# Side-chain swaps in a minibinder against a DUF3467 domain-containing protein

The target is a DUF3467 domain-containing protein from Eisenbacteria bacterium.

Target sequence: MSLLGRDAGGEGTPQGPPPGAPGPAPHQVKVELGEKEAEGIYSNLVLLTHSPSEFLFDFARILPGVPKAKVYARIIMTPQNAKGLLGVLQKNLEAYEKKHGKVPAHGDFPPHRDIGFK

Starting binder sequence: GLPPLSREEILNRVAEAVHRASTPEEKRAALDRLAREIRRRLPPGERIEVLVQDDGFGPVVFLVAERPQ

In silico complex, binder last:
Amino acid sequence: MSLLGRDAGGEGTPQGPPPGAPGPAPHQVKVELGEKEAEGIYSNLVLLTHSPSEFLFDFARILPGVPKAKVYARIIMTPQNAKGLLGVLQKNLEAYEKKHGKVPAHGDFPPHRDIGFK
Amino acid sequence: GLPPLSREEILNRVAEAVHRASTPEEKRAALDRLAREIRRRLPPGERIEVLVQDDGFGPVVFLVAERPQ
């Protein structure tokens, strides 16, 4: 048994896994879905911003019958992961359309000249 | 200028615009006004995007506010 110095946190002692541990190393990932998460979240309103280090998604719902919205999930990911998500979503949508027919294109309203919708 | 609108303020104002509008044209006009206010308050070079989806089969609306440098 080789001990290097007196670093108390680094060697030989099992610790409980931290939340959000690094991704798994082997071929297969075991996925756990909590009972609450299995219910899912309906979202009809998304606010997206970014900084140099992260993309931030606020998935919200416009509440029926009132002029109010509630954020149900805030998702933070790196720019690299956001780019990957975009690619996966595009491929999934293409597969969906092959099986189920074309999803109508977005763009029912023309963009405003200087600002507004695109 | 005025401080940037918070994320909660933006989302609630979008919800208000959708709630108060009686026609798709009124909704577009209200969201256009909101986008201009958001842009006016953004720091230079910053951008906010909001995806708004109507109830039922109404149009999907994408709000973008971007402040030029």

All structures and binding effects described here were computed, and none was measured.

## 1. E49→S

Binder E49, in the first strand, formed a backbone-to-backbone hydrogen bond with target L48. Swapping it for serine was computed to be neutral, and the starting design remained the best design so far. S49 made the same bond, probably because pairing between strands depends on main-chain atoms that both residues supply.

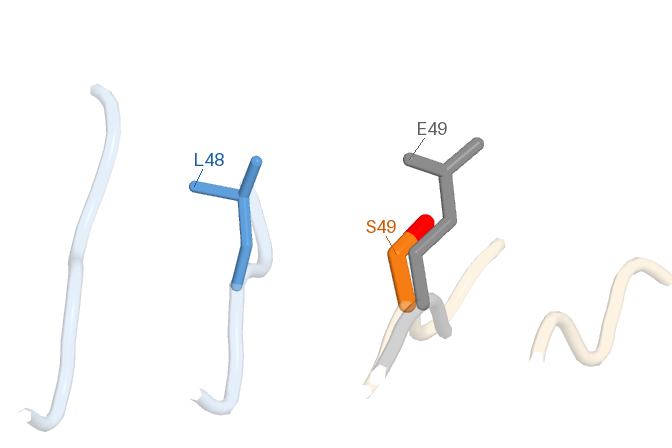
E49→S beside target L48, with the old side chain in gray, the new one in orange and target residues in blue. These views use one predicted model apiece and draw its polar contacts as dashes; some don't hold up in repeat predictions, and the text doesn't count them.

## 2. R47→A and E66→A

Binder R47, in the first strand, grazed target T49 and K118, while binder E66, in the second, grazed K118. With both cut back to alanine, the variant was expected to bind about as well as before and was not kept. Neither charge appeared important, although the variant's placement on the target was too uncertain to confirm this.

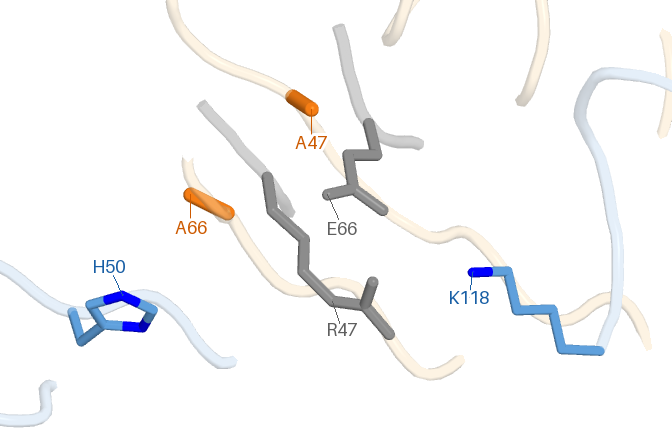
R47→A and E66→A, superimposed on the earlier design's pose, with target H50 and K118.

## 3. E49→S and F62→R

Binder E49 paired with the backbone of target L48, and binder F62, in the second strand, brushed target F117. This variant was expected to be a stronger binder and became the best design so far. S49 kept the backbone bond, while R62 found no steady partner. Since E49→S alone had been neutral, the gain probably came from F62→R or the combination, but the contacts did not explain it.

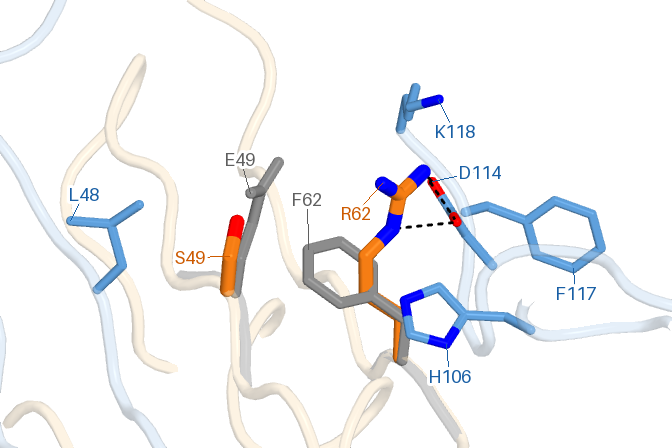
F62→R and E49→S with target L48, H106, D114, F117 and K118.

## 4. L11→I and H19→Q

In the binder's first helix, L11 packed against target L45, L47 and A60, and H19 lay against the target loop at G65, V66 and P67. Together the swaps were computed to make little difference and were set aside. I11 retained L45 and L47 but lost A60. Q19 touched target I62 and hydrogen-bonded to the backbone of L63 and V66, while binder A15 and E16 lost some loop contacts. Gains and losses may have canceled.

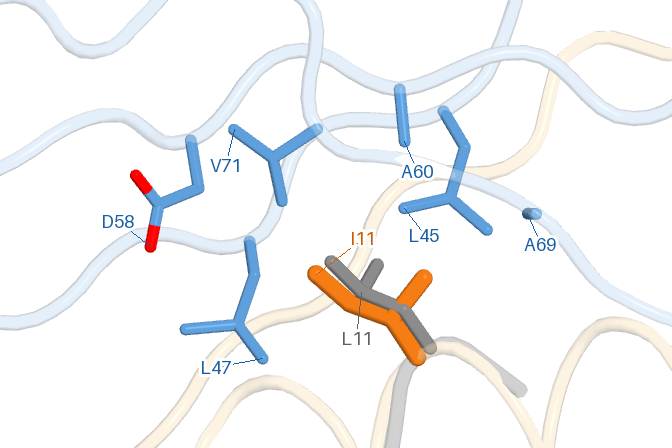
L11→I among target L45, L47, D58, A60, A69 and V71.

## 5. R7→F and A15→V

Binder R7, in the first helix, formed a salt bridge with target D58 and hydrogen bonds to T49 and the backbone of L47 and L56. It also packed against both leucines, though it lay near the like charge of target R74. Binder A15 nestled against target I62, K68 and A69.

The pair of swaps was computed to be strongly unfavorable and was discarded. No reliable bound arrangement emerged. Phenylalanine cannot supply arginine's polar bonds, and valine needs more room than alanine, so either could have been responsible.

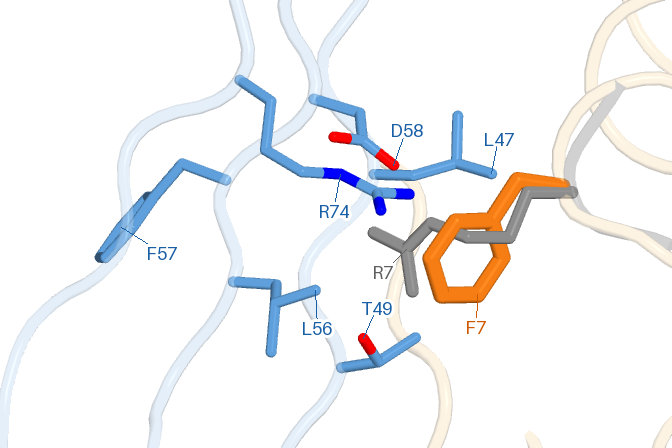
R7→F with target L47, T49, L56, D58 and R74.

## 6. L31→R and V64→G

Binder L31, in the second helix, had no consistent target contact, and binder V64, in the second strand, only skimmed target I115 and G116. The variant was expected to be a weaker binder and was dropped. Its position on the target was uncertain. Replacing hydrophobic residues with a charge and a flexible glycine may have unsettled the binder's own fold.

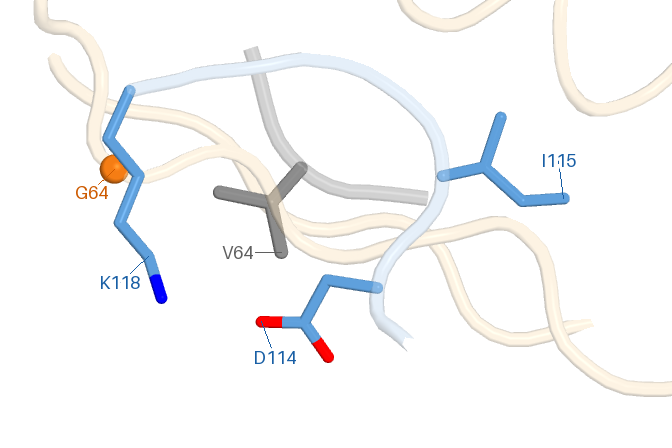
V64→G, superimposed on the earlier design's pose, near target D114, I115 and K118.

## 7. L11→M

Binder L11 sat on the hydrophobic patch of target L45, L47 and A60. Methionine here was computed to be unfavorable, so leucine stayed. M11 kept those partners and also reached target D58 and V71, but binder A15 lost target A69 and binder V52 lost target L45. The longer, more flexible side chain may have disturbed neighboring packing, so that touching more residues did not mean fitting better.

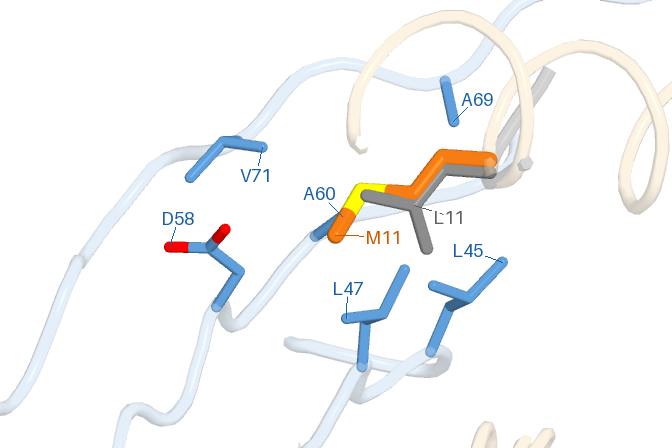
L11→M among target L45, L47, D58, A60, A69 and V71.

## 8. R7→F and L11→I

Binder R7 made its polar network around target D58, and binder L11, a helical turn away, covered target L45, L47 and A60. A much weaker binder was expected from these swaps, and neither was kept. The variant could not be placed with confidence. Because isoleucine had been tolerated in variant 4, the loss of arginine was the likelier cause.

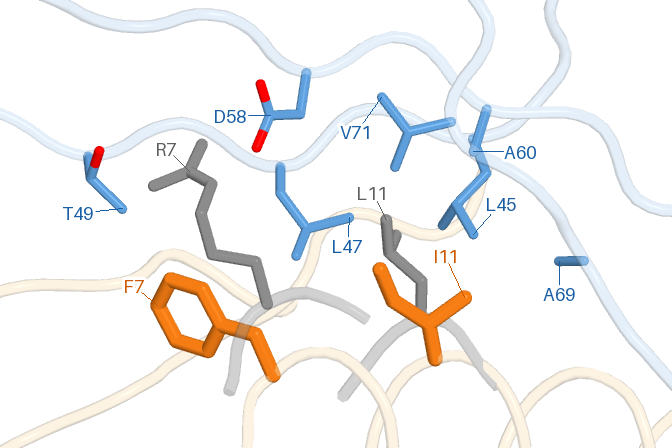
R7→F and L11→I with target L45, L47, T49, D58 and A60.

## 9. R7→F, R28→Q and S49→E

Binder R7 bridged to target D58, binder R28 in the second helix grazed target P111, and binder S49 paired with target L48. The combination was computed to be unfavorable and was abandoned. Again there was no dependable model of the complex. All three variants carrying F7 had lost ground, suggesting that this polar site suited arginine, although R7→F was never tested alone.

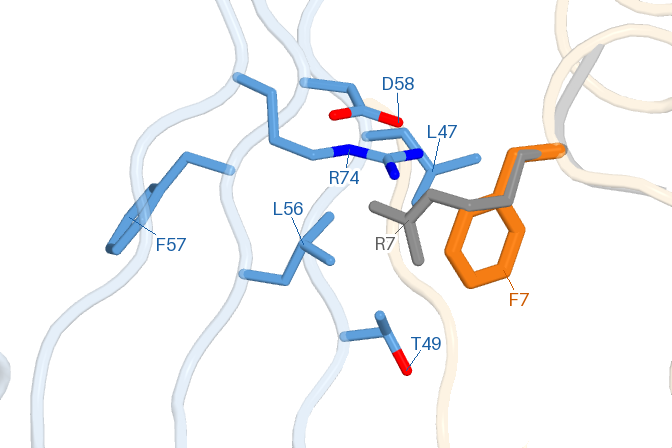
R7→F beside target L47, T49, L56, D58 and R74.

## 10. R47→T

Binder R47 made only glancing contact with target L48 and T49. With threonine in its place, the variant was expected to be neither stronger nor weaker as a binder, and the best design so far stood. T47 brushed the same residues, again suggesting that the long, charged side chain contributed little.

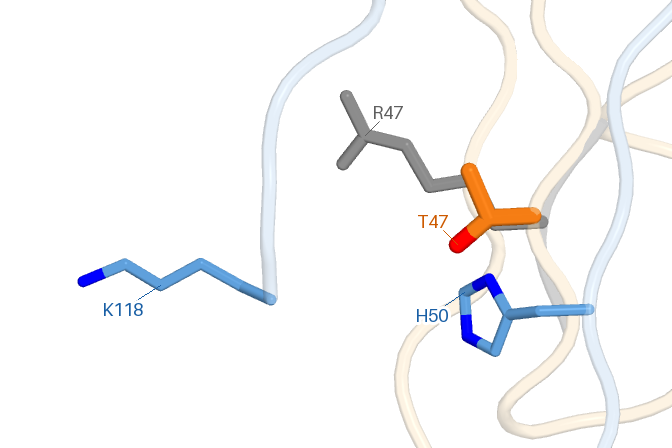
R47→T near target H50 and K118.

## 11. E16→Y

Binder E16, in the first helix, rested against target P67. The swap to tyrosine was computed to have essentially no effect and was not adopted. Y16 also rested on P67. Aromatic rings often stack well on proline, but this one apparently offered no advantage over glutamate.

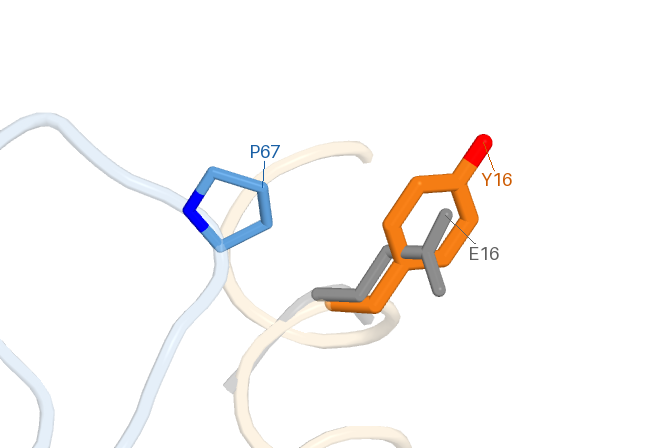
E16→Y against target P67.

## 12. L11→I, H19→V and R47→V

Binder L11 packed on target L45, L47 and A60, binder H19 met target G65, V66 and P67, and binder R47 skimmed target L48 and T49. Together the three swaps were computed to be favorable, giving a new best design so far.

I11 exchanged target A60 for A69, while V19 and V47 kept their predecessors' partners. Binder N12, R20 and V50 gained contacts with target K68, P67 and L45, respectively. Compact, branched side chains may have seated the binder better, but no single swap could be credited.

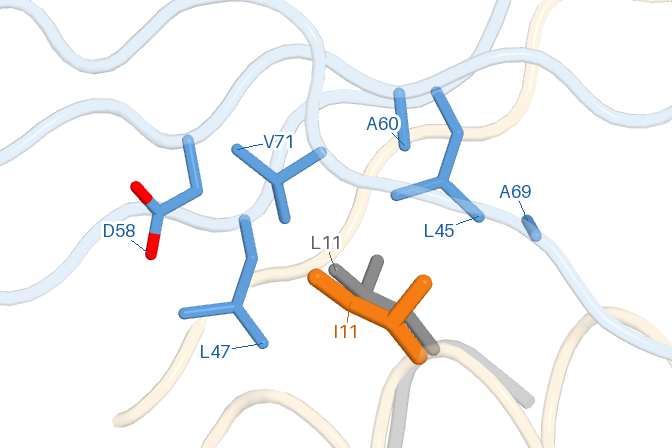
L11→I with target L45, L47, A60, A69 and V71.

## 13. A15→Y, E16→T and V19→I

These binder residues all faced the target loop: A15 touched I62 and K68, E16 touched P67, and V19 touched G65, V66 and P67. The resulting variant was expected to be a far weaker binder and was rejected. No trustworthy pose was found. A tyrosine ring in a space occupied by alanine was a plausible cause, though the other swaps could have contributed.

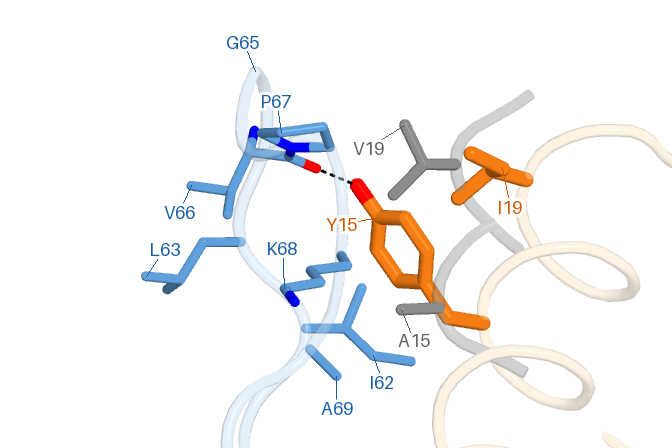
A15→Y and V19→I along the target loop from I62 to A69.

## 14. A15→V

The methyl group of binder A15 lay against target I62 and K68. On its own, valine was computed to be highly unfavorable, and alanine was retained. V15 kept both contacts and added target P67, but binder I11, N12 and V14 lost their packing on target A69, K68 and L45, respectively. The extra bulk probably propped the helix away from the target.

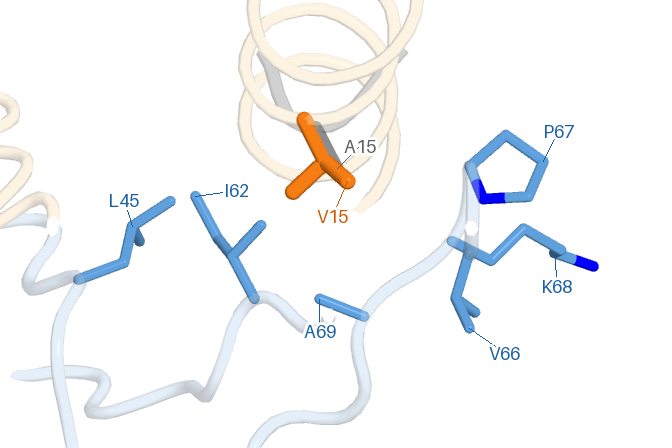
A15→V with target L45, I62, P67, K68 and A69.

## 15. I48→V

Binder I48, in the first strand, packed against target L47 and T49. Trimming it to valine gave a variant expected to be a stronger binder, which became the best design so far. V48 kept both partners. Farther along, binder Q53 traded packing on target N44 for another hydrogen bond involving the backbone, while binder R20 and D55 lost contacts with target P67 and Y42. The smaller side chain may have let the paired strands settle together more comfortably.

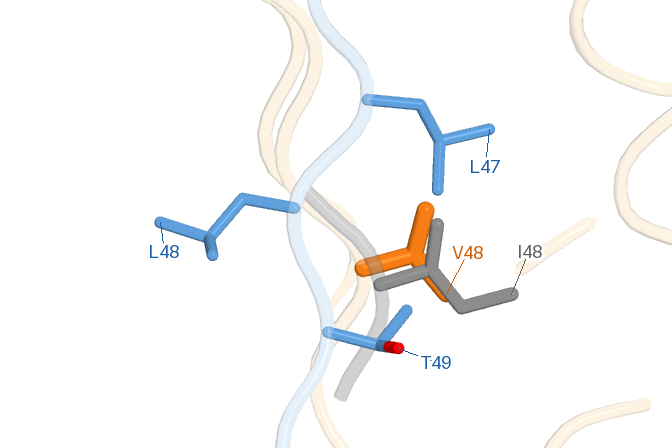
I48→V beside target L47, L48 and T49.

## 16. A15→V

With V48 in place, binder A15 touched target I62, P67 and K68. Valine was again computed to be very unfavorable and was not carried forward. V15 had the same partners as alanine, but binder I11 lost target A69, binder V14 lost target L45, and binder Q53 lost its added bond to target N44. The repeated losses along the helix supported the idea that position 15 had little room to spare.

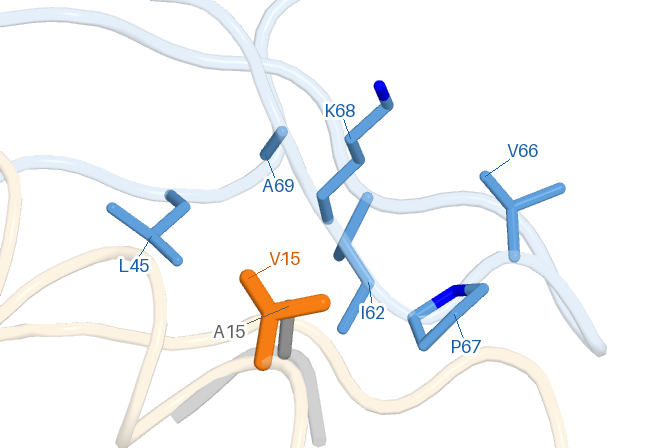
A15→V among target L45, I62, V66, P67, K68 and A69.

## 17. V19→Q

Binder V19 packed against target G65, V66 and P67. The glutamine variant was expected to be a much weaker binder, so valine remained. Q19 replaced that packing with hydrogen bonds to the backbone of target L63 and V66, and binder I11 and A15 lost target A69 and K68.

Exposed hydrogen bonds compete with water and may have been poor compensation for valine's nonpolar fit. Glutamine had seemed harmless in variant 4, but there it replaced histidine and came with another swap.

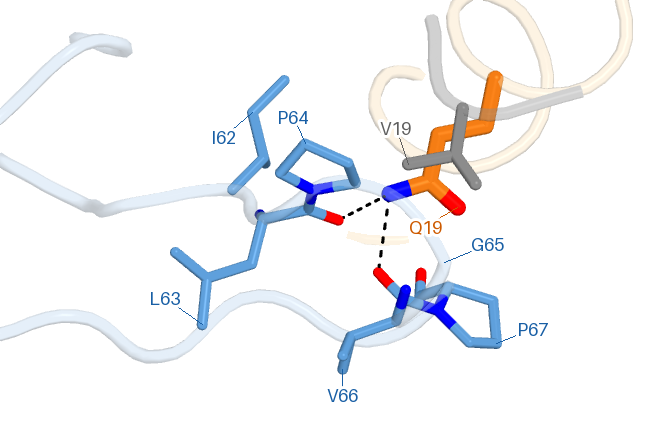
V19→Q at the target loop from I62 to P67.

## 18. A15→V, V19→Q and D55→E

Binder A15 touched target I62, P67 and K68, binder V19 covered target G65 through P67, and binder D55, in a loop, had no regular partner. This set was computed to be strongly unfavorable and was discarded.

The binder shifted on the target. V15 retained only I62, Q19 again bonded to the loop backbone, and binder N12 lost its hydrogen bond to target A69. E55 packed against and hydrogen-bonded to target Y42, which evidently could not offset two swaps that had each been costly alone.

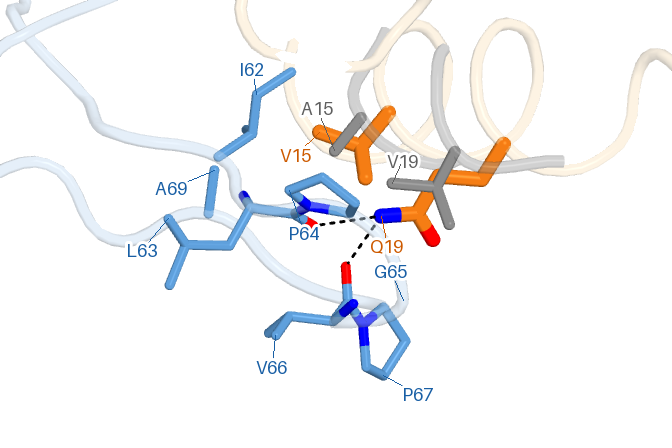
V19→Q and A15→V with target I62 through P67 and A69.

## 19. V61→Y

Binder V61, in the second strand, made only marginal contact with target D108. Tyrosine was computed to be favorable, and this variant became the best design so far. Y61 had no lasting target contact, so the interface offered no direct explanation.

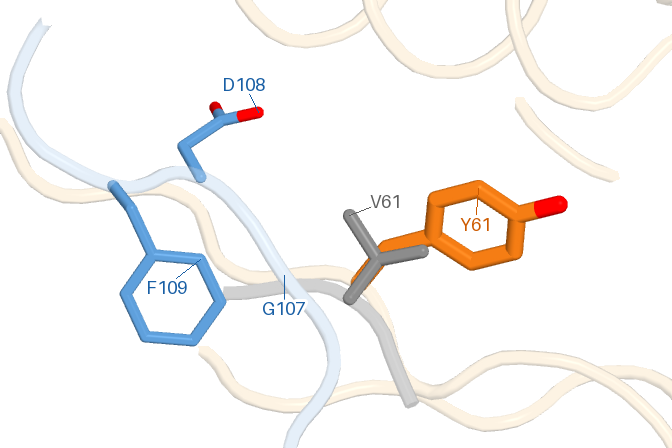
V61→Y near target G107, D108 and F109.

## The final design and what the target wants

Variant 19 was the best overall, carrying L11→I, H19→V, R47→V, I48→V, E49→S, V61→Y and F62→R. It was expected to be a far stronger binder than the starting design, and its interface was predicted with confidence.

Final binder sequence: GLPPLSREEIINRVAEAVVRASTPEEKRAALDRLAREIRRRLPPGEVVSVLVQDDGFGPVYRLVAERPQ

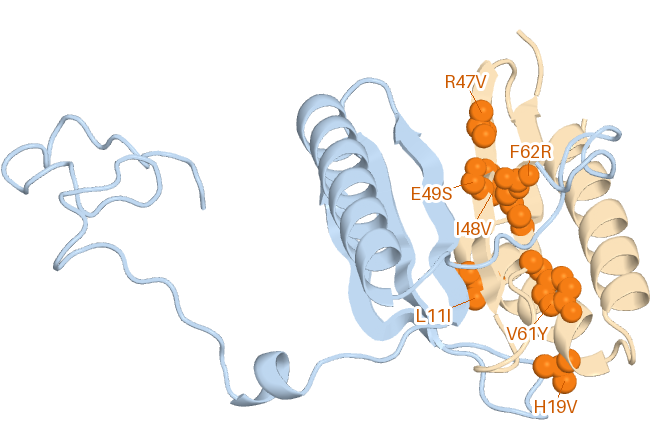
The final complex, with the target in pale blue, the binder in pale orange and side chains changed from the start as orange spheres.

The predictions favored a binder that paired one strand with the target and laid a helix alongside. Binder S49, L51 and Q53 bonded through their backbones to target L48, V46 and N44, with either serine or glutamate serving at position 49. Binder I10, I11, V14, V50 and V52 covered the hydrophobic patch at target L45 and L47. Valine was preferred to isoleucine at binder position 48, and branched leucine or isoleucine suited position 11, where methionine was unfavorable.

Along the helix, the predictions favored arginine at binder position 7 to engage target D58, T49 and nearby backbone, a small alanine at 15 against target I62 and K68, and a compact, nonpolar valine at 19 against target G65 through P67. Binder positions 16 and 47 were tolerant, while Y61 and R62 accompanied gains without steady contacts. The changes to avoid, by these predictions, were phenylalanine at 7, added bulk at 15, glutamine in place of valine at 19, and the combined loss of the binder's hydrophobic L31 and V64.